Refining an antibody against the phosphocarrier protein HPr

The target is HPr from Clostridiaceae, a small protein of a family that relays phosphate during bacterial sugar uptake. The site spans its N-terminus, the face of its β-sheet and an adjoining loop and helix. The binder is an antibody Fv. All structures and outcomes here are computed, so each change in binding is a prediction rather than a measurement.

Target sequence: MIRKEFVIRNELGLHSRAAALFVKTTNKFMSDIFIERQDEKVNAKSIMGIMALGISKNSKITIVIDGPDEMEAIKALEKVINEDLLNL

Starting design: VH: EVQLVESGGGLVQPGGSLRLSCAASGFTINNDLVHWVRQAPGKGLEWVASIDVYYGTTSYADSVKGRFTISADTSKNTAYLQMNSLRAEDTAVYYCARRRFVTDPGPGVDSNPVYWGQGTLVTVSS VL: DIQMTQSPSSLSASVGDRVTITCRASQSIGYRLAWYQQKPGKAPKLLIYSAAYLISGVPSRFSGSRSGTDFTLTISSLQPEDFATYYCQQENLISYTWTFGQGTKVEIK

Computed backbone of the complex, before any changes:
Amino acid sequence: MIRKEFVIRNELGLHSRAAALFVKTTNKFMSDIFIERQDEKVNAKSIMGIMALGISKNSKITIVIDGPDEMEAIKALEKVINEDLLNL
Amino acid sequence: EVQLVESGGGLVQPGGSLRLSCAASGFTINNDLVHWVRQAPGKGLEWVASIDVYYGTTSYADSVKGRFTISADTSKNTAYLQMNSLRAEDTAVYYCARRRFVTDPGPGVDSNPVYWGQGTLVTVSS
Amino acid sequence: DIQMTQSPSSLSASVGDRVTITCRASQSIGYRLAWYQQKPGKAPKLLIYSAAYLISGVPSRFSGSRSGTDFTLTISSLQPEDFATYYCQQENLISYTWTFGQGTKVEIK
């Protein structure tokens, strides 16, 4: 099981088209993926769940991944958060 | 090497209290889950409690809620199970188990997600 | 609450036999199922995690599979050291709680 902290640096945070790209990425994987924020756990494959958290620029979030493709999932999420979201 | 050692088991009367310890070595518990699991003589495994040491959040089986308290002291690298209002049905071997989180997965990282202690016997009888 | 129904409760087998143990979840748990082996007087030993991932050092005669909410542990050719009790275990990722199956005792015939 993977638990890793990220800082969200893109202007939109995890809203609008940024949330859509993030959720599209998480849905590629068989592993369960959750966002932990202030002890709340939200299914990171749910667009409604992600947007309800109100994740803005400079927010710290923790991502938990558990499943057979968790290693591939964390690499893809690192790329999305640190690269792809910044280039929207 | 990773090691968990339970201690504090023994004989106690019904209604009594015991405190179990789970001392960790070879890793720090700061970012782990610690579980307590018990096994009554000749019976199966029963999950008892867990603590997420990073957040300090706890969970309990219905059979022990209100009587047992799980905690951790990161300065001593030790988890605890405070057992109050003990009953005969609490008689069991108590194991602690570490559920690992990985923050930087990579080649050659130990893949064992769970480590167990050897257990400590708790006997509740009059 | 998620219940894990493990079957059979016991079985008798000979060395070399193919052994199959099943676990059914009361609802979808994805791949969040582990298999343990326990010998008398010893702590449980993790064999398989995420339904099918063999732990390093566990013999390849052990395998796990999933079909929906049905999970199977298979021992392709039973060895003398495999006579033990086996447990399935589910982990809830929201509450970090565990649920064990009732166990399957594998005995020598």

H: and L: mark the binder's heavy and light chains, and residues without a prefix belong to the target. Numbering is sequential along each chain, not an antibody scheme. Each mutant is made from, and compared with, the current lead, initially the starting design.

What happens with H:G106→T and L:I94→Y? The glycine, in CDR-H3, grazes M71. The isoleucine, in CDR-L3, rests against F34, and its backbone hydrogen-bonds to K41.

Result: The mutant is superior by the score and becomes the current lead. H:T106 still only grazes M71, while L:Y94 keeps F34 but drops the K41 bond. H:T103 gains a hydrogen bond to the R3 backbone and H:P107 reaches M71, although H:D104 nears the like-charged E78 and L:Y53 leaves P68. A better-seated CDR-H3 may be responsible, but neither swap can be credited alone.

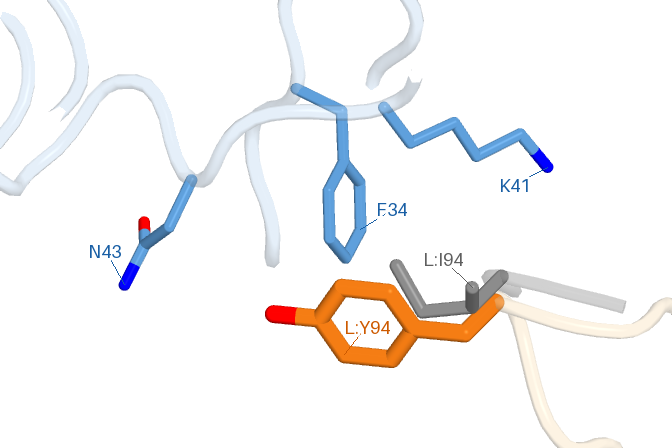
L:I94→Y near F34, K41 and N43, with the old side chain gray, the new one orange and target residues blue. In every panel, a dashed line is a polar contact in that particular model; a bond that most other predictions lack is treated as absent in the text.

What does L:S50→D do? This CDR-L2 serine lies at the fringe of G67 and P68.

Result: A much weaker binder is expected, and the complex cannot be modelled reliably. The new carboxylate would sit near D66 and E70, so repulsion is a plausible cause.

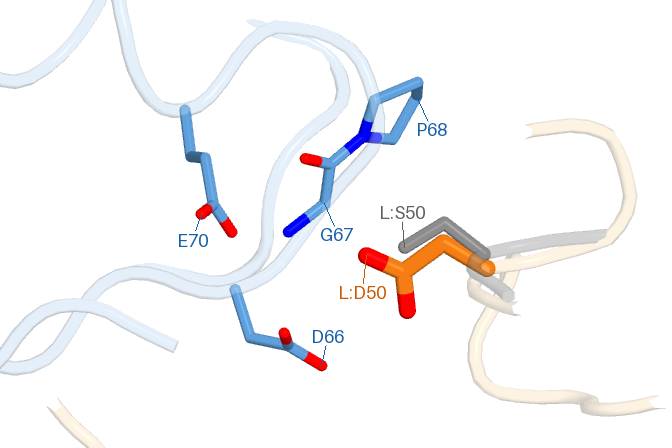
L:S50→D laid onto the earlier pose, near D66, G67, P68 and E70.

How do H:R99→N and H:F101→I fare in CDR-H3? The arginine lies against M1 and forms a salt bridge with D66. The phenylalanine contacts M1, R3 and V64.

Result: The mutant is far inferior by the score, with no dependable pose. Asparagine lacks the charge and reach for that salt bridge, a likely cost, though the branched isoleucine could also contribute.

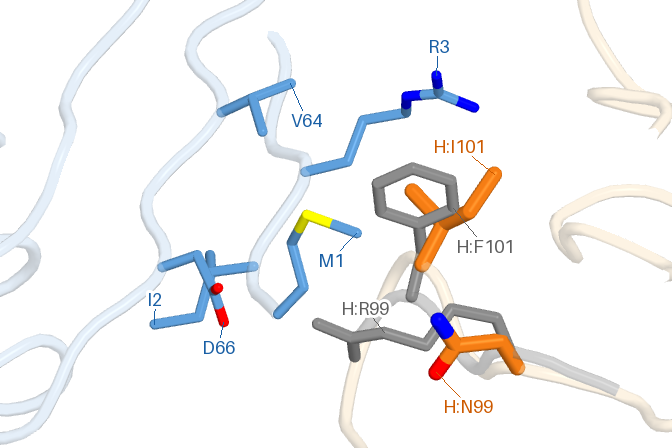
H:R99→N and H:F101→I laid onto the earlier pose, near M1, R3, V64 and D66.

What follows from H:T57→D with L:S50→A? The threonine, in CDR-H2, has no lasting target contact, and the serine skims G67 and P68.

Result: Predicted binding is much weaker, and the binder's placement is uncertain. Such faint contacts do not explain the loss. Extra negative charge facing a site rich in acids is one possibility.

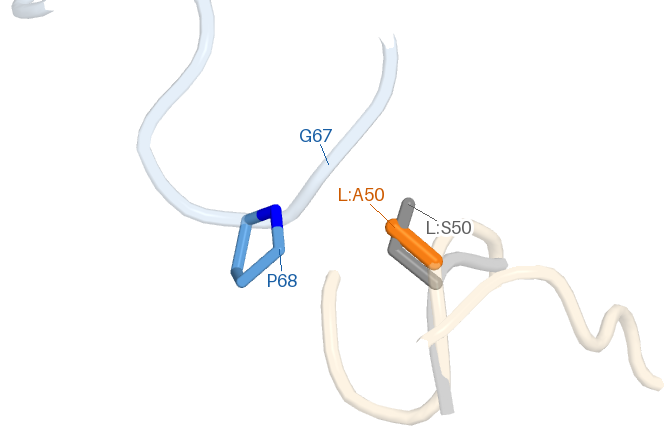
L:S50→A beside G67 and P68.

What is the effect of H:Y55→F and H:R99→L? The CDR-H2 tyrosine covers R3, E36, R37 and Q38 and hydrogen-bonds to E36. The arginine touches M1 and pairs with D66.

Result: By the score this mutant is far inferior, and no trustworthy complex emerges. Each swap takes a polar partner away from a target carboxylate, which probably costs more than hydrophobic contact can repay.

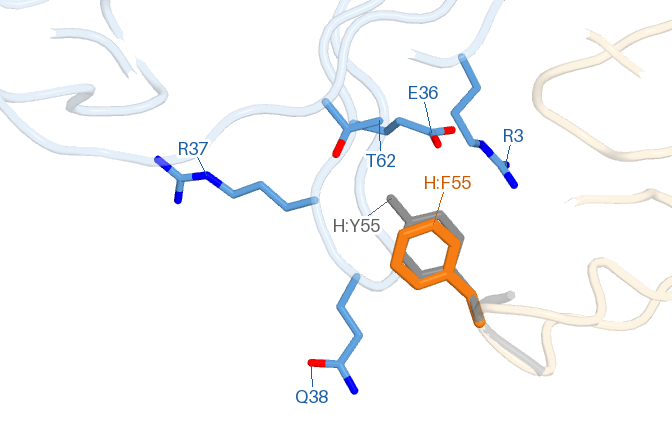
H:Y55→F laid onto the earlier pose, near R3, E36, R37 and Q38.

How does H:P105→I with L:R32→K compare? The CDR-H3 proline sits against I2 and M71, and the CDR-L1 arginine forms a salt bridge with D32.

Result: It is expected to be a weaker binder. L:K32 bridges both D32 and D66, and H:Y54 and L:Y53 gain contact with R3 and P68. However, H:I105 loses I2, H:V102 and H:T103 lose their hydrogen bonds to the R3 backbone, and H:D104 parts from K4. Loosening CDR-H3 seems to outweigh the gains.

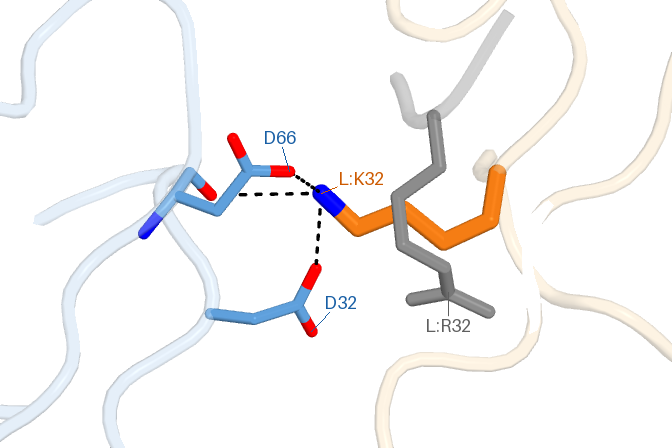
L:R32→K beside D32 and D66.

What about H:P105→T and H:P107→L? Both prolines touch M71, and the first also touches I2.

Result: The score is essentially level, so the current lead stays. H:T105 keeps both partners and adds I74, and H:V102 meets I2, but H:L107 makes no lasting contact. H:T103 loses its bond to R3, and H:D104 leaves both the attractive K4 and the repulsive E78. Gains and losses appear to cancel.

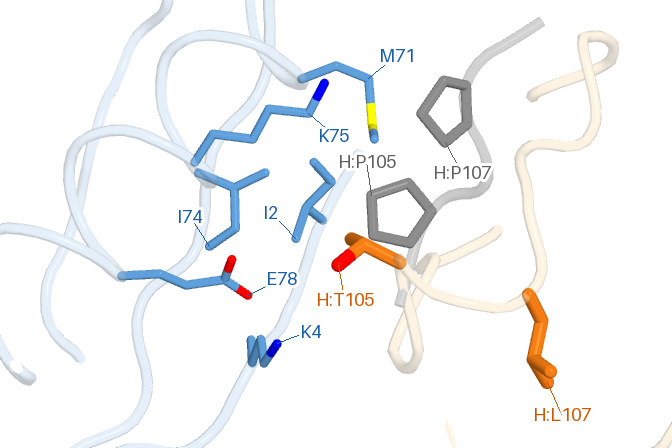
H:P105→T and H:P107→L near I2, K4, M71 and I74.

Where do H:T57→V and H:P105→V lead? The threonine makes no persistent contact, while the proline leans on I2 and M71.

Result: A far weaker binder is predicted, without a reliable pose. The contacts give no clear reason, particularly since threonine, similar in shape to valine, was tolerated at H:105. Both mutants that replace H:T57 fare badly, hinting at a structural role, but each carries another swap.

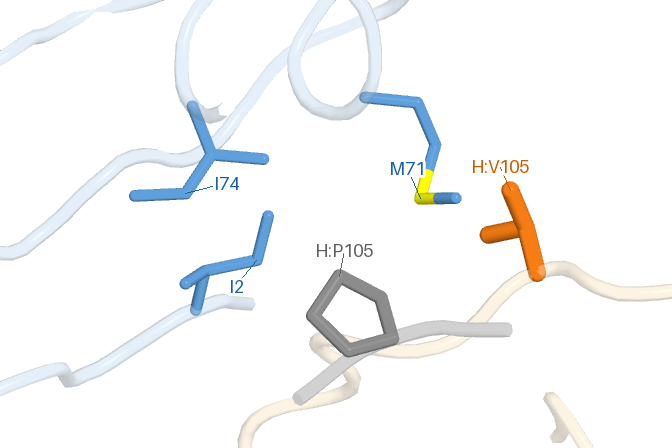
H:P105→V laid onto the earlier pose, near I2, M71 and I74.

What comes of H:Y55→W and H:N112→H? The tyrosine hydrogen-bonds to E36 and lies across R3, R37 and Q38. The asparagine, in CDR-H3, has no regular target partner.

Result: This mutant is expected to be a stronger binder and takes over as the current lead. H:W55 gives up R3 but keeps E36, R37 and Q38, and its ring NH, which phenylalanine lacks, can preserve the E36 hydrogen bond. H:H112 bonds to D66, while L:L93 slips off that residue. Both new rings can donate to a carboxylate, so either swap may supply the gain.

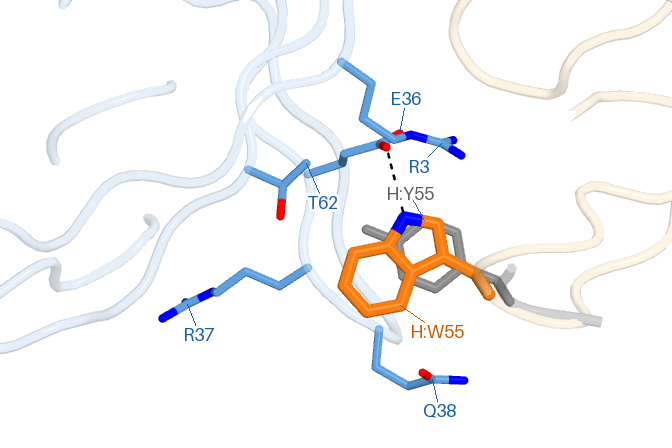
H:Y55→W near R3, E36, R37 and Q38.

What happens with H:D52→E and H:S111→T? The CDR-H2 aspartate forms a salt bridge with R3 and sits near the like-charged E36. The CDR-H3 serine hydrogen-bonds to E70 and, backbone to backbone, to M1.

Result: Although both swaps are conservative, the mutant is far inferior by the score. H:E52 keeps the salt bridge, but H:T111 loses its hold on the target, H:T103 lets go of R3 and K4, and H:D104 loses K4. The added methyl or the longer acid may push CDR-H3 out of position.

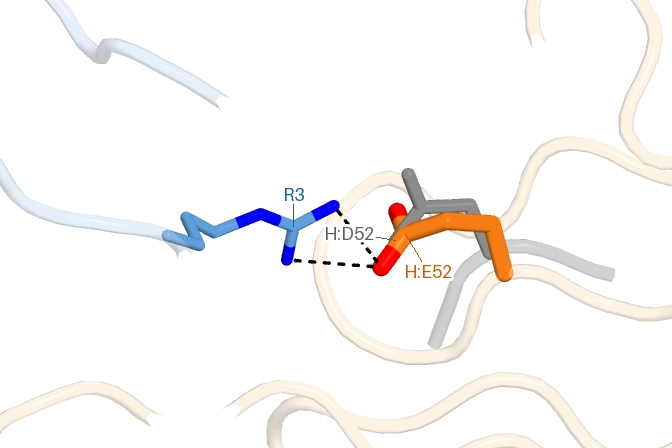
H:D52→E beside R3.

How do H:R100→K and H:F101→G fare? This CDR-H3 arginine only brushes M1, whereas the phenylalanine lies against M1, R3 and V64.

Result: Predicted binding is about unchanged, and the swaps are not kept. Both new residues merely graze M1, and H:R99 comes off it. Meanwhile H:L33 meets M1, H:S111 settles against E70, L:Y49 reaches P68 and H:D104 moves away from E78, perhaps compensating. The ring seems dispensable here, which casts more suspicion on H:R99→N in the earlier pair.

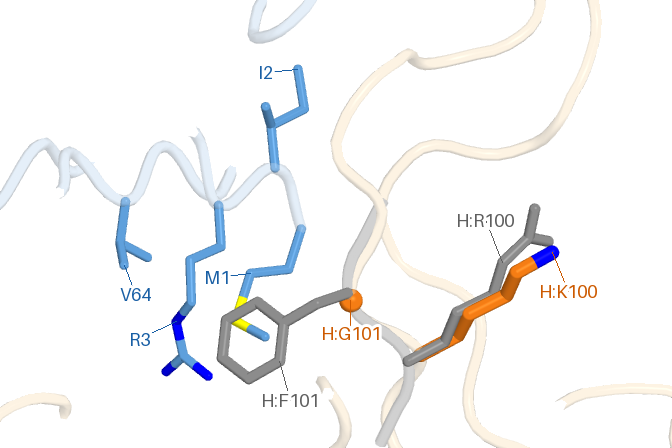
H:R100→K and H:F101→G near M1, I2, R3 and V64.

What do H:W55→R and L:R32→N do? The tryptophan bonds to E36 and covers R37 and Q38. The arginine pairs with D32.

Result: The expected binding is much weaker, with no credible pose. Arginine at H:55 could pair with E36, but it removes the broad ring and brings positive charge near R3 and R37. Asparagine forfeits the D32 salt bridge. Either could be to blame.

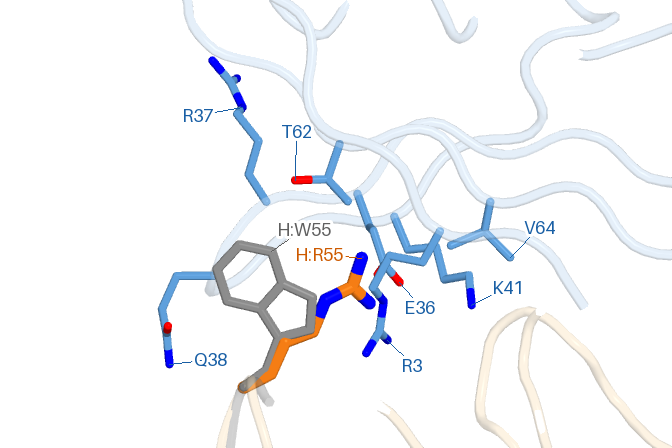
H:W55→R laid onto the earlier pose, near R3, E36, R37 and Q38.

How does CDR-L3 respond to L:L93→F and L:Y94→F? The leucine contacts M1, D32 and F34, and its backbone bonds to K41. The tyrosine rests on F34 and V42.

Result: The mutant is inferior by the score. L:F93 loses M1, and L:F94 leaves F34 and V42, taking over the K41 bond. H:Y54 gains a hydrogen bond to T62, but the H:R99 salt bridge to D66 breaks, as do the contacts of H:F101 with V64 and H:T103 with K4. The altered loop probably shifts the binder on the sheet.

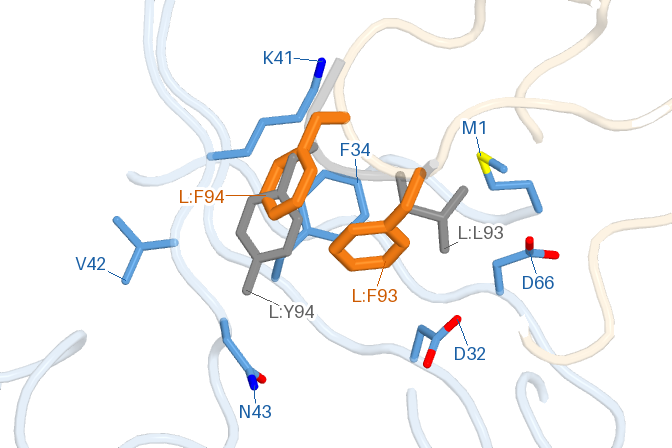
L:L93→F and L:Y94→F near M1, D32, F34, K41 and V42.

What is the effect of L:S50→W? The serine makes only glancing contact with G67 and P68.

Result: A stronger binder is expected, and this mutant becomes the current lead. L:W50 spreads over D66, G67, P68 and E70 and hydrogen-bonds to D66, and L:L93 regains D66. This lone swap earns the credit. The indole probably fills space that serine left empty, offering the acidic loop a donor where aspartate offered repulsion.

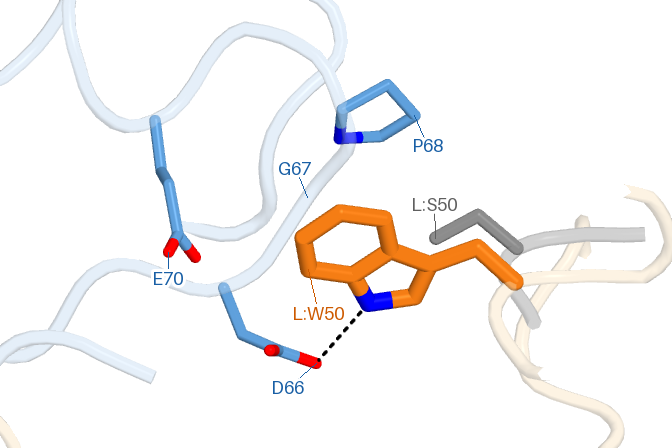
L:S50→W beside D66, G67, P68 and E70.

What follows from H:N31→G and H:Y54→H? The CDR-H1 asparagine hydrogen-bonds to R3. The CDR-H2 tyrosine lies along R3 and bonds to E5.

Result: The score hardly moves, and the current lead stands. H:G31 only skims R3, and H:H54 keeps R3 but loses E5. The lost hydrogen bonds seem to add little, perhaps because water can replace them.

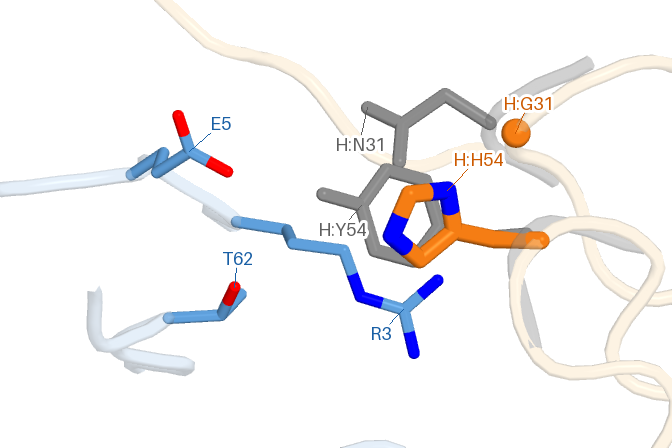
H:N31→G and H:Y54→H near R3, E5 and T62.

The best design carries H:Y55→W, H:G106→T, H:N112→H, L:S50→W and L:I94→Y. It is far superior to the start by the score, and its interface is predicted with confidence.

Final design: VH: EVQLVESGGGLVQPGGSLRLSCAASGFTINNDLVHWVRQAPGKGLEWVASIDVYWGTTSYADSVKGRFTISADTSKNTAYLQMNSLRAEDTAVYYCARRRFVTDPTPGVDSHPVYWGQGTLVTVSS VL: DIQMTQSPSSLSASVGDRVTITCRASQSIGYRLAWYQQKPGKAPKLLIYWAAYLISGVPSRFSGSRSGTDFTLTISSLQPEDFATYYCQQENLYSYTWTFGQGTKVEIK

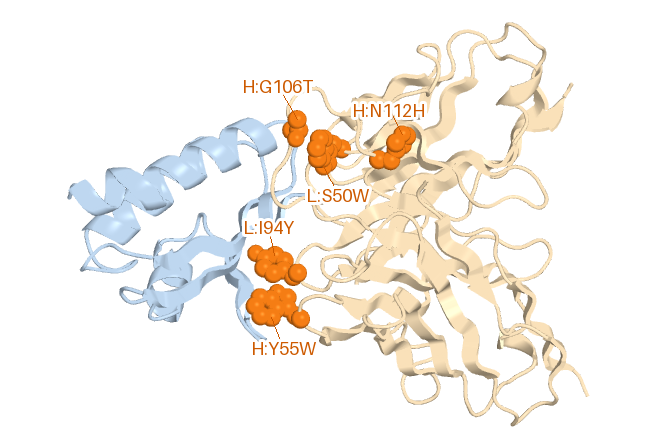
The final complex, with the target pale blue, the binder pale orange and side chains that differ from the start as orange spheres.

The predictions favor a binder that supplies hydrogen-bond donors and positive charge to this target's acids. The clearest case is tryptophan at L:50, covering the D66 to E70 stretch. They also favor an aromatic donor at H:55 for E36, arginine at H:99 for D66 and a positive residue at L:32 for D32, although these positions were only changed in paired swaps.

The favored fit keeps H:V102 and H:T103 bonded to the target's N-terminal backbone, H:S111 beside M1 and E70, H:D52 paired with R3, H:P105 against I2 and M71, and L:L93 and L:Y94 on F34. There appears to be more freedom at H:31, H:54, H:100 and H:101. The predictions disfavor an acid at L:50, stripping the polar partners from D32, E36 or D66, and most changes that loosen CDR-H3 from the first strand. Replacing H:T57 also looks risky, for reasons the contacts do not reveal.